The target is bacterial general secretion pathway protein G.

Target sequence: MAKGDIKAIAAALDMYKLDNFAYPSTQQGLEALVKKPTGNPQPKNWNKDGYLKKLPVDPWGNPYQYLAPGTKGPFDLYSLGADGKEGGSDNDADIGNWDN

Starting antibody Fv, with VH and VL each numbered sequentially: VH: QVQLVQSGAEVKKPGSSVKVSCKASGGDFSGHNMHWVRQAPGQGLEYLGYILPWIDNTNYNEKFKGRVTITADKSTSTAYMELSSLRSEDTAVYYCARPSSNRYRPGLYYWGQGTMVTVSS VL: DVVMTQSPLSLPVTLGQPASISCRSSQSLVPSVGNTYLYWFQQRPGQSPRRLIYKLSNRDSGVPDRFSGSGSGTDFTLKISRVEAEDVGVYYCMQTIQLPPTFGQGTKLEIK

This is the structural model for those sequences.
């Protein structure tokens, strides 16, 4: 479930970048995929229909985390897992776009 | 151990350009954003922009009005910052910096030694 | 741009005494989701900046536990519980939640 959401959100982020020549900033966040963001970087060609109809939550009801630019790669996109905390091991390990 | 080694000091005339290099060792160069920051003498720190070498993803501080260009050469693990149309107020130490490999600890962790660029007639 | 304002700009401190450096942002750094991306750096004379604190309150490896970061909203603080001679330098806060990243103007800590 979380891996499927992460793939869908990452695809939407890539479409956003294709249209607007940049990913949303950390402050603009994943909400930029649903509603045209304000602030920098200004989206040049924001798709009037958006990139996602609504933002999914992870299987534990938490929002997905987003950092742009990422620590490694263009962005970090991840679920905090069951414990709701960054990091962890085994069943509490975060699920992120770094597995692609 | 990641190390960032920058090119040597430069003295430039107004209107010219400077290109500062930043060679990385001891880590994954292409997958980490490389940032550039400058510090005028006796002044604070000012952000210039970044590049992600893997996909040539760049972002620049609009303050520099297209005068800054950041590039990377993955084969040599070297990032470059070029500043054109130099003015005396561009006299500063220029730093490259990048985050650590730990994705939960973003921000500027590794710093180059700095490159002094002096712009004078 | 988010303006980061530090105070004091000059901080003379007696060895062994506490020090406190304030950083104020022109906009809230509390995101709707996720972390407060506020950082503290130390720059010793003649050296490159060294990160002390990431994401508001987390110390980097090798940073002494006498350093602590705190705050929320627009008001942030770096505290040094007992100043040592090696702490001399300029301290900068930085935010990365909004582009471009911006720094405070710096606080020069000196031993008096």
């Amino acid at each position: 479930m979380a891996k499927g959401d992460i793939k869908a959100i990452a695809a939407a982020l890539d479409m956003y970048k294709l249209d607007n020549f940049a990913y949303p900033s950390t402050q603009q966040g994943l909400e930029a995929l649903v509603k045209k963001p304000t602030g920098n970087p200004q989206p040049k060609n924001w798709n009037k229909d958006g990139y996602l109809k609504k933002l999914p939550v992870d299987p534990w009801g938490n929002p997905y985390q987003y950092l742009a630019p990422g620590t490694k790669g263009p962005f970090d996109l991840y679920s905090l897992g069951a414990d709701g905390k960054e990091g962890g091991s085994d069943n509490d390990a975060d699920i992120g776009n770094w597995d692609n | 151990q990641v190390q960032l080694v920058q090119s040597g000091a430069e003295v430039k005339k107004p209107g010219s350009s400077v290109k500062v290099s930043c060679k990385a060792s001891g880590g994954d160069f292409s997958g980490h954003n490389m940032h550039w920051v400058r510090q005028a003498p006796g002044q604070g720190l000012e952000y210039l922009g970044y590049i992600l070498p893997w996909i040539d993803n760049t972002n620049y501080n609009e303050k520099f009005k297209g005068r800054v260009t950041i590039t990377a050469d993955k084969s040599t693990s070297t990032a470059y910052m070029e500043l054109s149309s130099l003015r005396s107020e561009d006299t500063a130490v220029y730093y490259c910096a990048r985050p650590s490999s730990n994705r939960y600890r973003p921000g500027l962790y590794y710093w180059g030694q700095g490159t002094m660029v002096t712009v004078s007639s | 741009d988010v303006v980061m304002t530090q105070s004091p700009l000059s901080l003379p401190v007696t060895l062994g005494q506490p020090a406190s450096i304030s950083c104020r942002s022109s906009q809230s750094l509390v995101p709707s989701v996720g972390n407060t991306y506020l950082y503290w750096f130390q720059q010793r004379p003649g050296q490159s900046p060294r990160r002390l604190i990431y994401k508001l309150s987390n110390r980097d490896s090798g940073v002494p536990d006498r350093f602590s970061g705190s705050g929320s909203g627009t008001d942030f603080t770096l505290k040094i519980s007992r100043v040592e001679a090696e702490d001399v330098g300029v301290y900068y806060c930085m935010q990365t939640i909004q582009l471009p990243p911006t720094f405070g103007q710096g606080t020069k800590l000196e031993i008096k």

All structures and changes in binding described here are computed predictions, not measurements.

## Mutant 1: VL N35D

VL N35D is predicted to impair binding. The original asparagine, in CDR-L1, forms a hydrogen bond with target E86. The mutant cannot be placed reliably on the target, but aspartate would plausibly repel that glutamate. The starting design remains the running best.

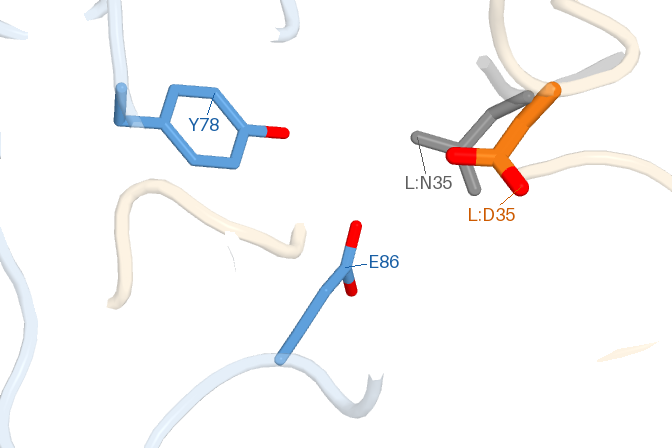
VL N35D near target Y78 and E86, with the old side chain gray, the new one orange and target residues blue. Throughout, dashed lines are the polar contacts of just the one model drawn; the description keeps to bonds found in a majority of the models.

## Mutant 2: VH D28R and VL Y37R

Together, VH D28R and VL Y37R have a strongly negative predicted effect. Beforehand, VH D28 forms a salt bridge with target K72, and VL Y37 rests against target T26 and L67. Charge repulsion and lost aromatic packing are both possible causes, but the mutant has no dependable structure and neither mutation is tested alone.

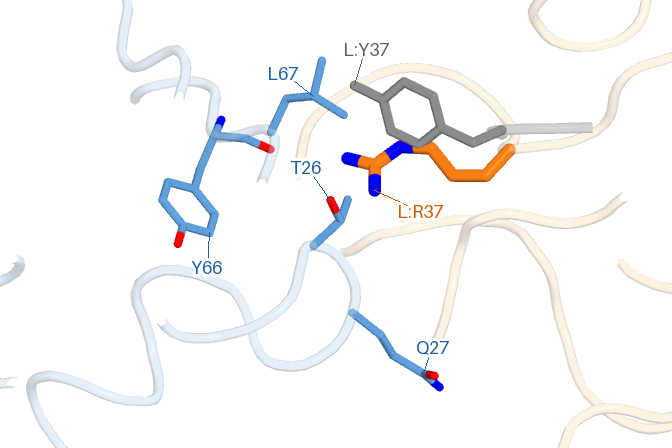
VL Y37R overlaid on the earlier design's pose, with target T26, Q27, Y66 and L67.

## Mutant 3: VH N33Q and VL T96S

VH N33Q with VL T96S leaves predicted binding about the same, and neither is kept. VH N33 hydrogen-bonds to the backbone of target G70 and G73, whereas glutamine reaches only G70. VH P99 also loses contact with target T71, while either residue at VL 96 just grazes target T26. The lost contacts carry no evident net cost.

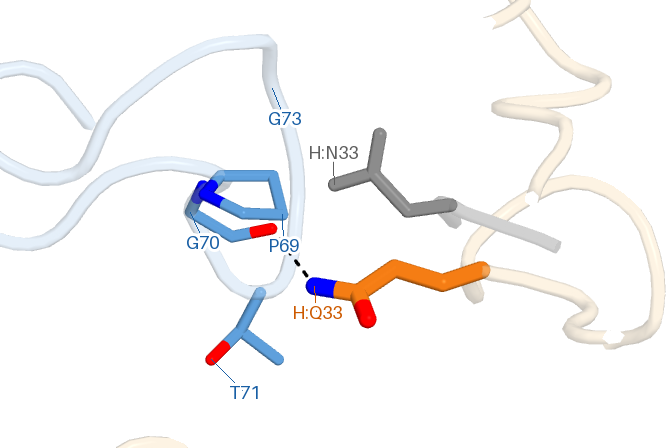
VH N33Q beside target P69, G70, T71 and G73.

## Mutant 4: VH I55T and VL N35R

The predicted effect of VH I55T plus VL N35R is negative. VH I55 has no consistent contact to lose, while VL N35 is hydrogen-bonded to target E86. Arginine might seem a natural partner for that glutamate, but no reliable model supports the pairing. Its bulk may be unwelcome, although the VH mutation could also contribute.

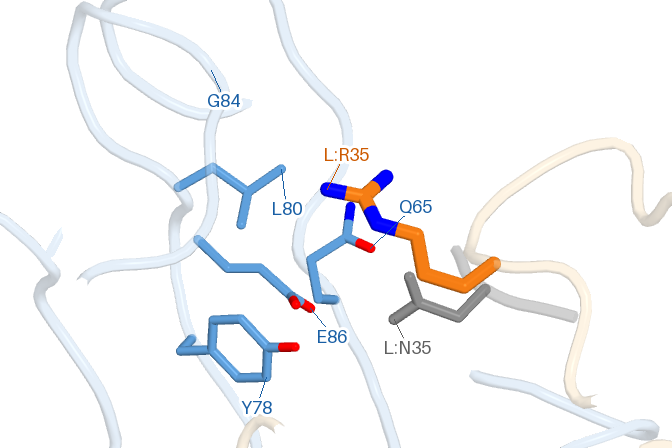
VL N35R with target Q65, Y78, L80 and E86.

## Mutant 5: VH R103Y

VH R103Y is predicted to impair binding severely. This CDR-H3 arginine forms a salt bridge with target D76, lies against target W98 and hydrogen-bonds through its backbone to target T71. The mutant's placement is uncertain, but tyrosine cannot supply a positive charge, which may account for the loss.

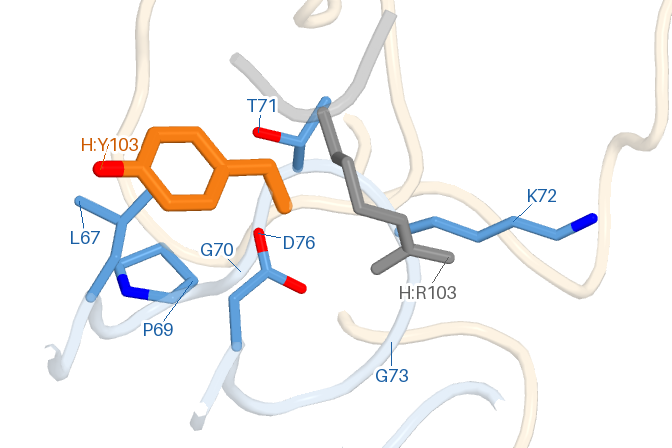
VH R103Y overlaid on the earlier design's pose, near target T71, K72 and D76.

## Mutant 6: VH L52I and VH N57E

VH L52I and VH N57E, both in CDR-H2, are predicted to improve binding greatly, and this mutant becomes the running best. Isoleucine keeps leucine's packing against target G73 and P74. Where asparagine only brushes target K17 and P74, the longer, negatively charged glutamate forms a salt bridge with K17.

VH N33 also gains packing against target T71 and K72, plus a backbone hydrogen bond with T71. The new charge pair is an attractive explanation, but the credit belongs to both mutations together.

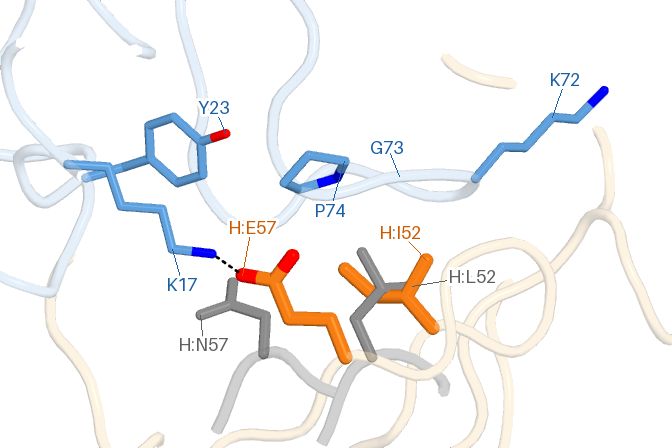
VH L52I and VH N57E with target K17, G73 and P74.

## Mutant 7: VH R103W

On the new running best, VH R103W has a negative predicted effect. Here the arginine pairs with target D76 and contacts target W98 and K72, despite sharing the lysine's charge. Tryptophan retains only the W98 contact, and VL Q98 loses its packing against target Q27. As with tyrosine, an aromatic ring seems a poor substitute for a flexible, positive side chain.

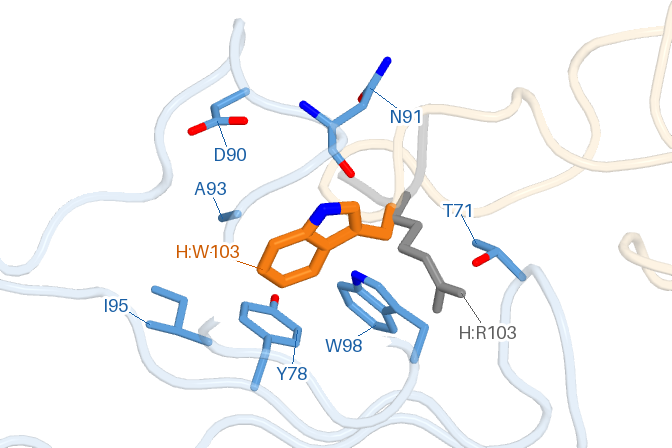
VH R103W among target T71, Y78, D90 and W98.

## Mutant 8: VL P31S

VL P31S is predicted to improve binding and is carried forward. The CDR-L1 proline makes no consistent contact, and serine only skims target T26. The larger changes lie nearby: VL Q27 gains a hydrogen bond to target Q27, and VL N35 switches its hydrogen bond from target E86 to target Q65. Removing proline's backbone constraint may let the loop settle more favorably.

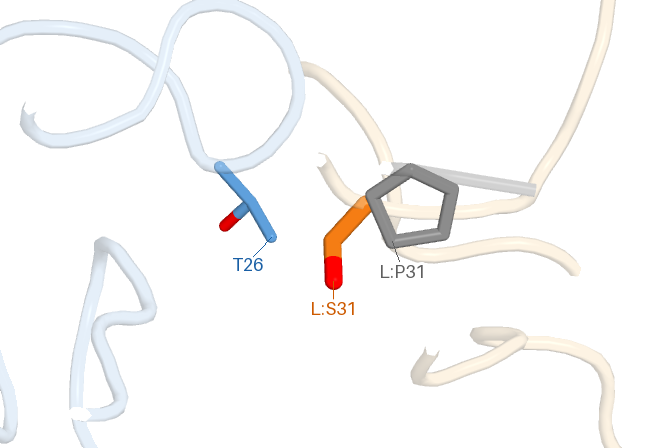
VL P31S beside target T26.

## Mutant 9: VH G31I and VL Y37L

Combining VH G31I with VL Y37L is predicted to impair binding. Isoleucine lies against target K72, where glycine has only glancing contact with T71 and K72. Leucine preserves the tyrosine's contacts with target T26 and L67. These contacts do not explain the decline, and either mutation could be responsible.

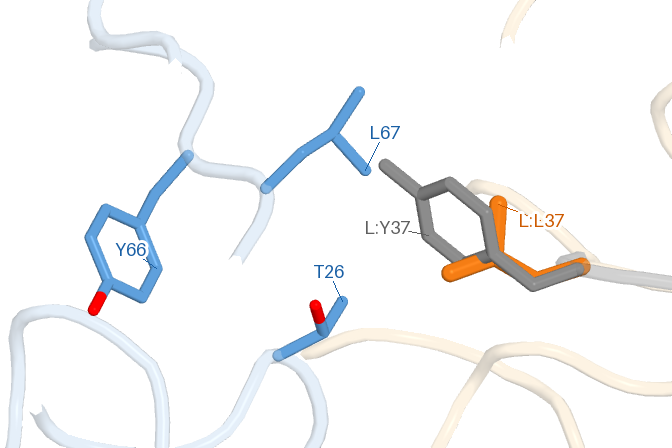
VL Y37L with target T26, Y66 and L67.

## Mutant 10: VL K55H

For VL K55H, the predicted effect is strongly negative. The CDR-L2 lysine forms a salt bridge with target E86, which becomes a hydrogen bond with the shorter, mostly neutral histidine. VH Y104 also loses its packing against E86. The rigid, polar ring may fit poorly here and disturb its neighbors.

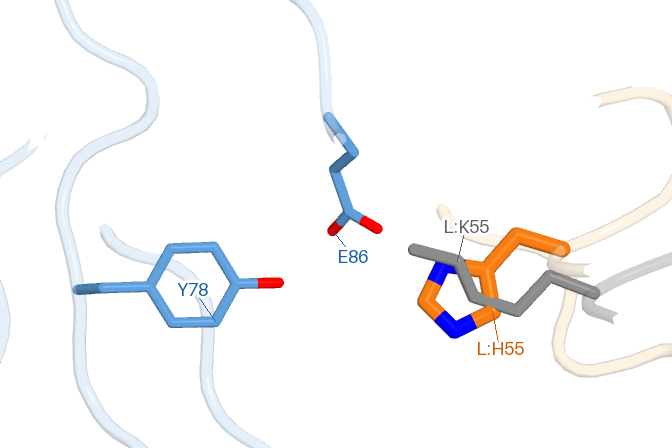
VL K55H near target Y78 and E86.

## Mutant 11: VH Y50Q and VH P106L

VH Y50Q and VH P106L together sharply impair predicted binding. In the running best, VH Y50 sits against target P69 and VH P106 against target L67. No trustworthy arrangement emerges for the mutant. Glutamine removes an aromatic surface and leucine may reshape CDR-H3, so either could disrupt this nonpolar patch.

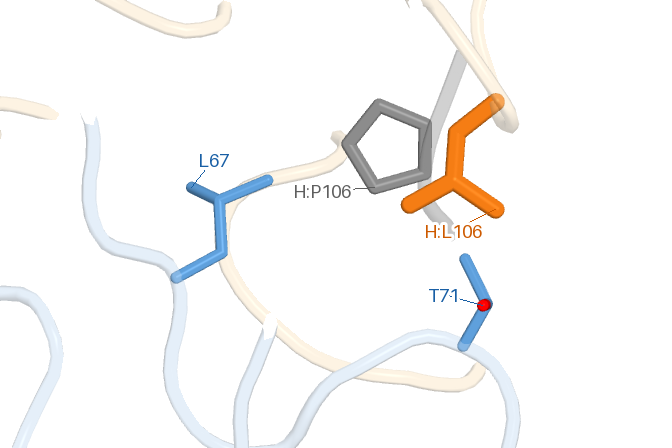
VH P106L with target L67 and T71.

## Mutant 12: VL P101W

The predicted effect of VL P101W is positive, and it joins the running best. Proline at this CDR-L3 position has no lasting contact with the target, whereas tryptophan reaches target P69. Aromatic faces pack well against proline rings, so added nonpolar contact is a likely reason for the gain.

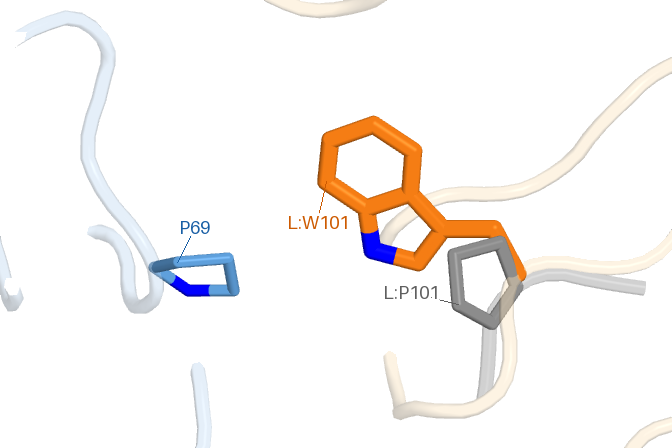
VL P101W beside target P69.

## Mutant 13: VH I52K

VH I52K is predicted to impair binding greatly. Isoleucine fits against target G73 and P74, while lysine keeps the P74 contact and hydrogen-bonds to its backbone. VH G31 and VH W54 gain contacts too, but VH N33 loses its packing with target T71 and its hydrogen bond to G73, and VH W54 loses its hydrogen bond to target K72. A long, charged side chain apparently unsettles the fit around this target loop.

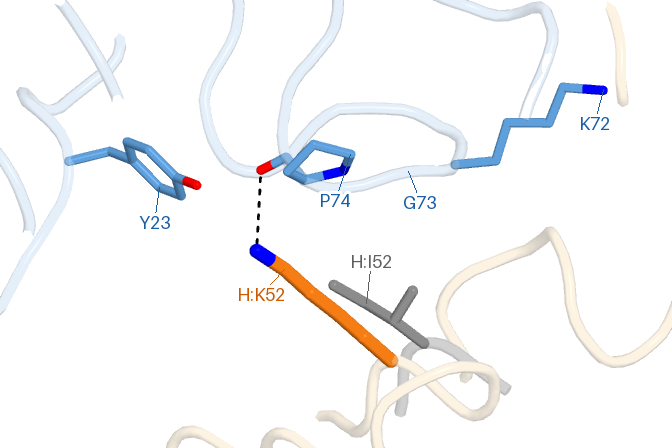
VH I52K with target Y23, K72, G73 and P74.

## Mutant 14: VL K55L

VL K55L is predicted to be roughly neutral, so lysine stays. Leucine gives up the salt bridge and makes only marginal contact with target E86. The charge pair therefore seems dispensable, which suggests that histidine's penalty comes from its own shape or polarity more than from the missing charge.

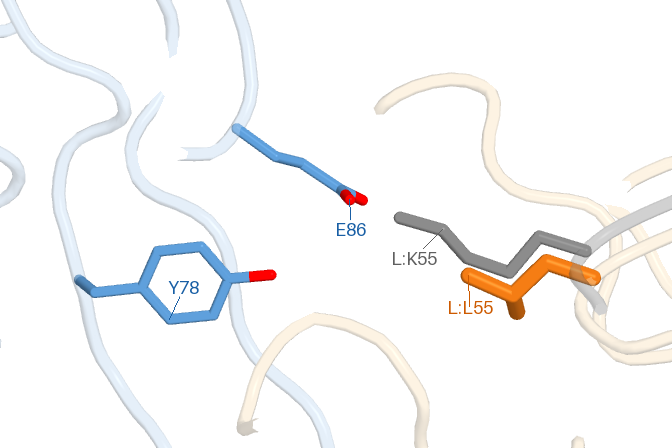
VL K55L near target Y78 and E86.

## Mutant 15: VH Y104L

Predicted binding is essentially unchanged by VH Y104L, which is not kept. Tyrosine contacts target Y78, L80 and D94 and hydrogen-bonds to D94. Leucine lacks that bond but nestles against target Y78, E86 and D94. Filling the space may matter more here than the hydroxyl group does.

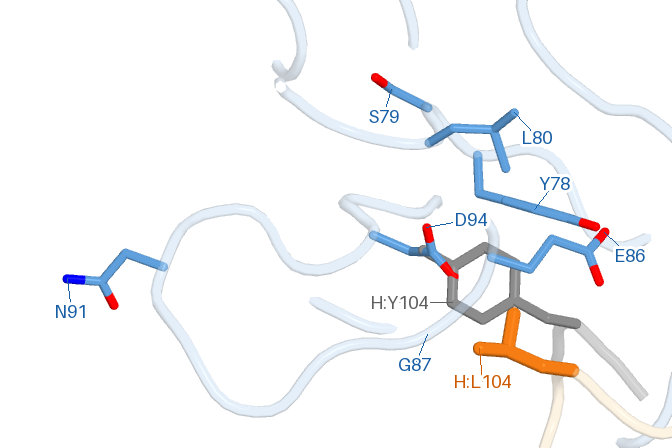
VH Y104L among target Y78, L80, E86 and D94.

## Mutant 16: VH N102D

VH N102D makes little predicted difference, and the running best stands. Asparagine's hydrogen bond to target D90 disappears, leaving aspartate in faint contact with target T71, while VL V33 gains contact with target Q65. Either the bond contributes little or the new packing offsets its loss.

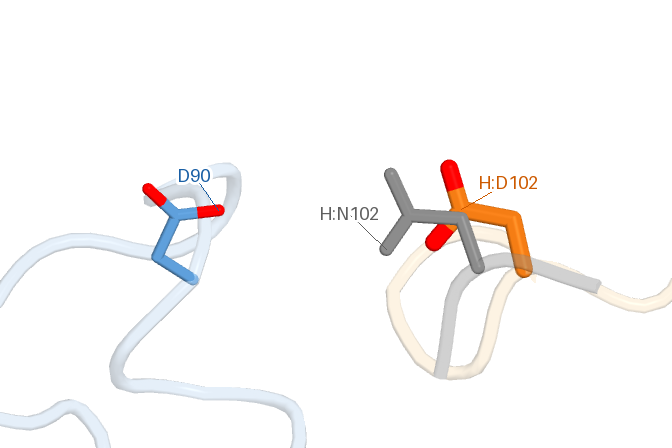
VH N102D with target D90.

## What this target wants

The overall best is mutant 12, which carries VH L52I, VH N57E, VL P31S and VL P101W. Its interface is modelled with confidence, and it is predicted to bind far better than the starting design.

Final sequence: VH: QVQLVQSGAEVKKPGSSVKVSCKASGGDFSGHNMHWVRQAPGQGLEYLGYIIPWIDETNYNEKFKGRVTITADKSTSTAYMELSSLRSEDTAVYYCARPSSNRYRPGLYYWGQGTMVTVSS VL: DVVMTQSPLSLPVTLGQPASISCRSSQSLVSSVGNTYLYWFQQRPGQSPRRLIYKLSNRDSGVPDRFSGSGSGTDFTLKISRVEAEDVGVYYCMQTIQLPWTFGQGTKLEIK

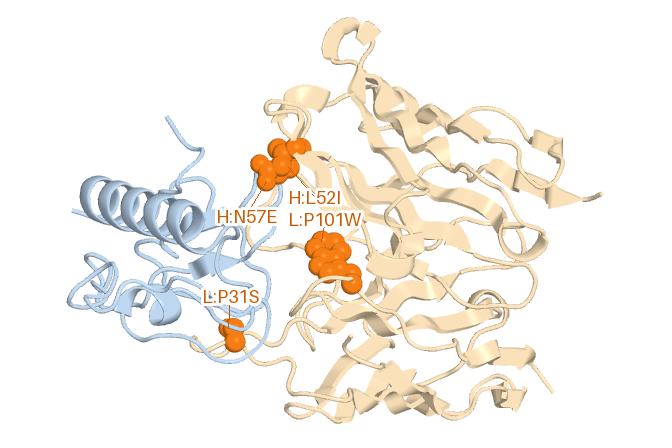
The whole final complex, with the target pale blue, the binder pale orange and side chains that differ from the start as orange spheres.

The predictions favor a close fit around the target stretch from L67 to P74. Aromatic rings at VH 50 and VL 101 meet target P69, prolines at VH 99 and VH 106 meet target T71 and L67, and an amide at VH 33 hydrogen-bonds to the target backbone. Beside these, they favor nonpolar isoleucine at VH 52 together with glutamate at VH 57, facing target K17.

Elsewhere, they favor serine over proline at VL 31, neutral asparagine at VL 35, and arginine over aromatics at VH 103. That arginine contacts target Y78 in the final model, so its earlier salt bridge may not be the whole explanation. Leucine is tolerated at VL 55 and VH 104, as is aspartate at VH 102.

The predictions argue against lysine at VH 52, histidine at VL 55 and aspartate at VL 35. They also suggest keeping VH D28, VH Y50, VH P106 and VL Y37, although that evidence comes only from paired mutations.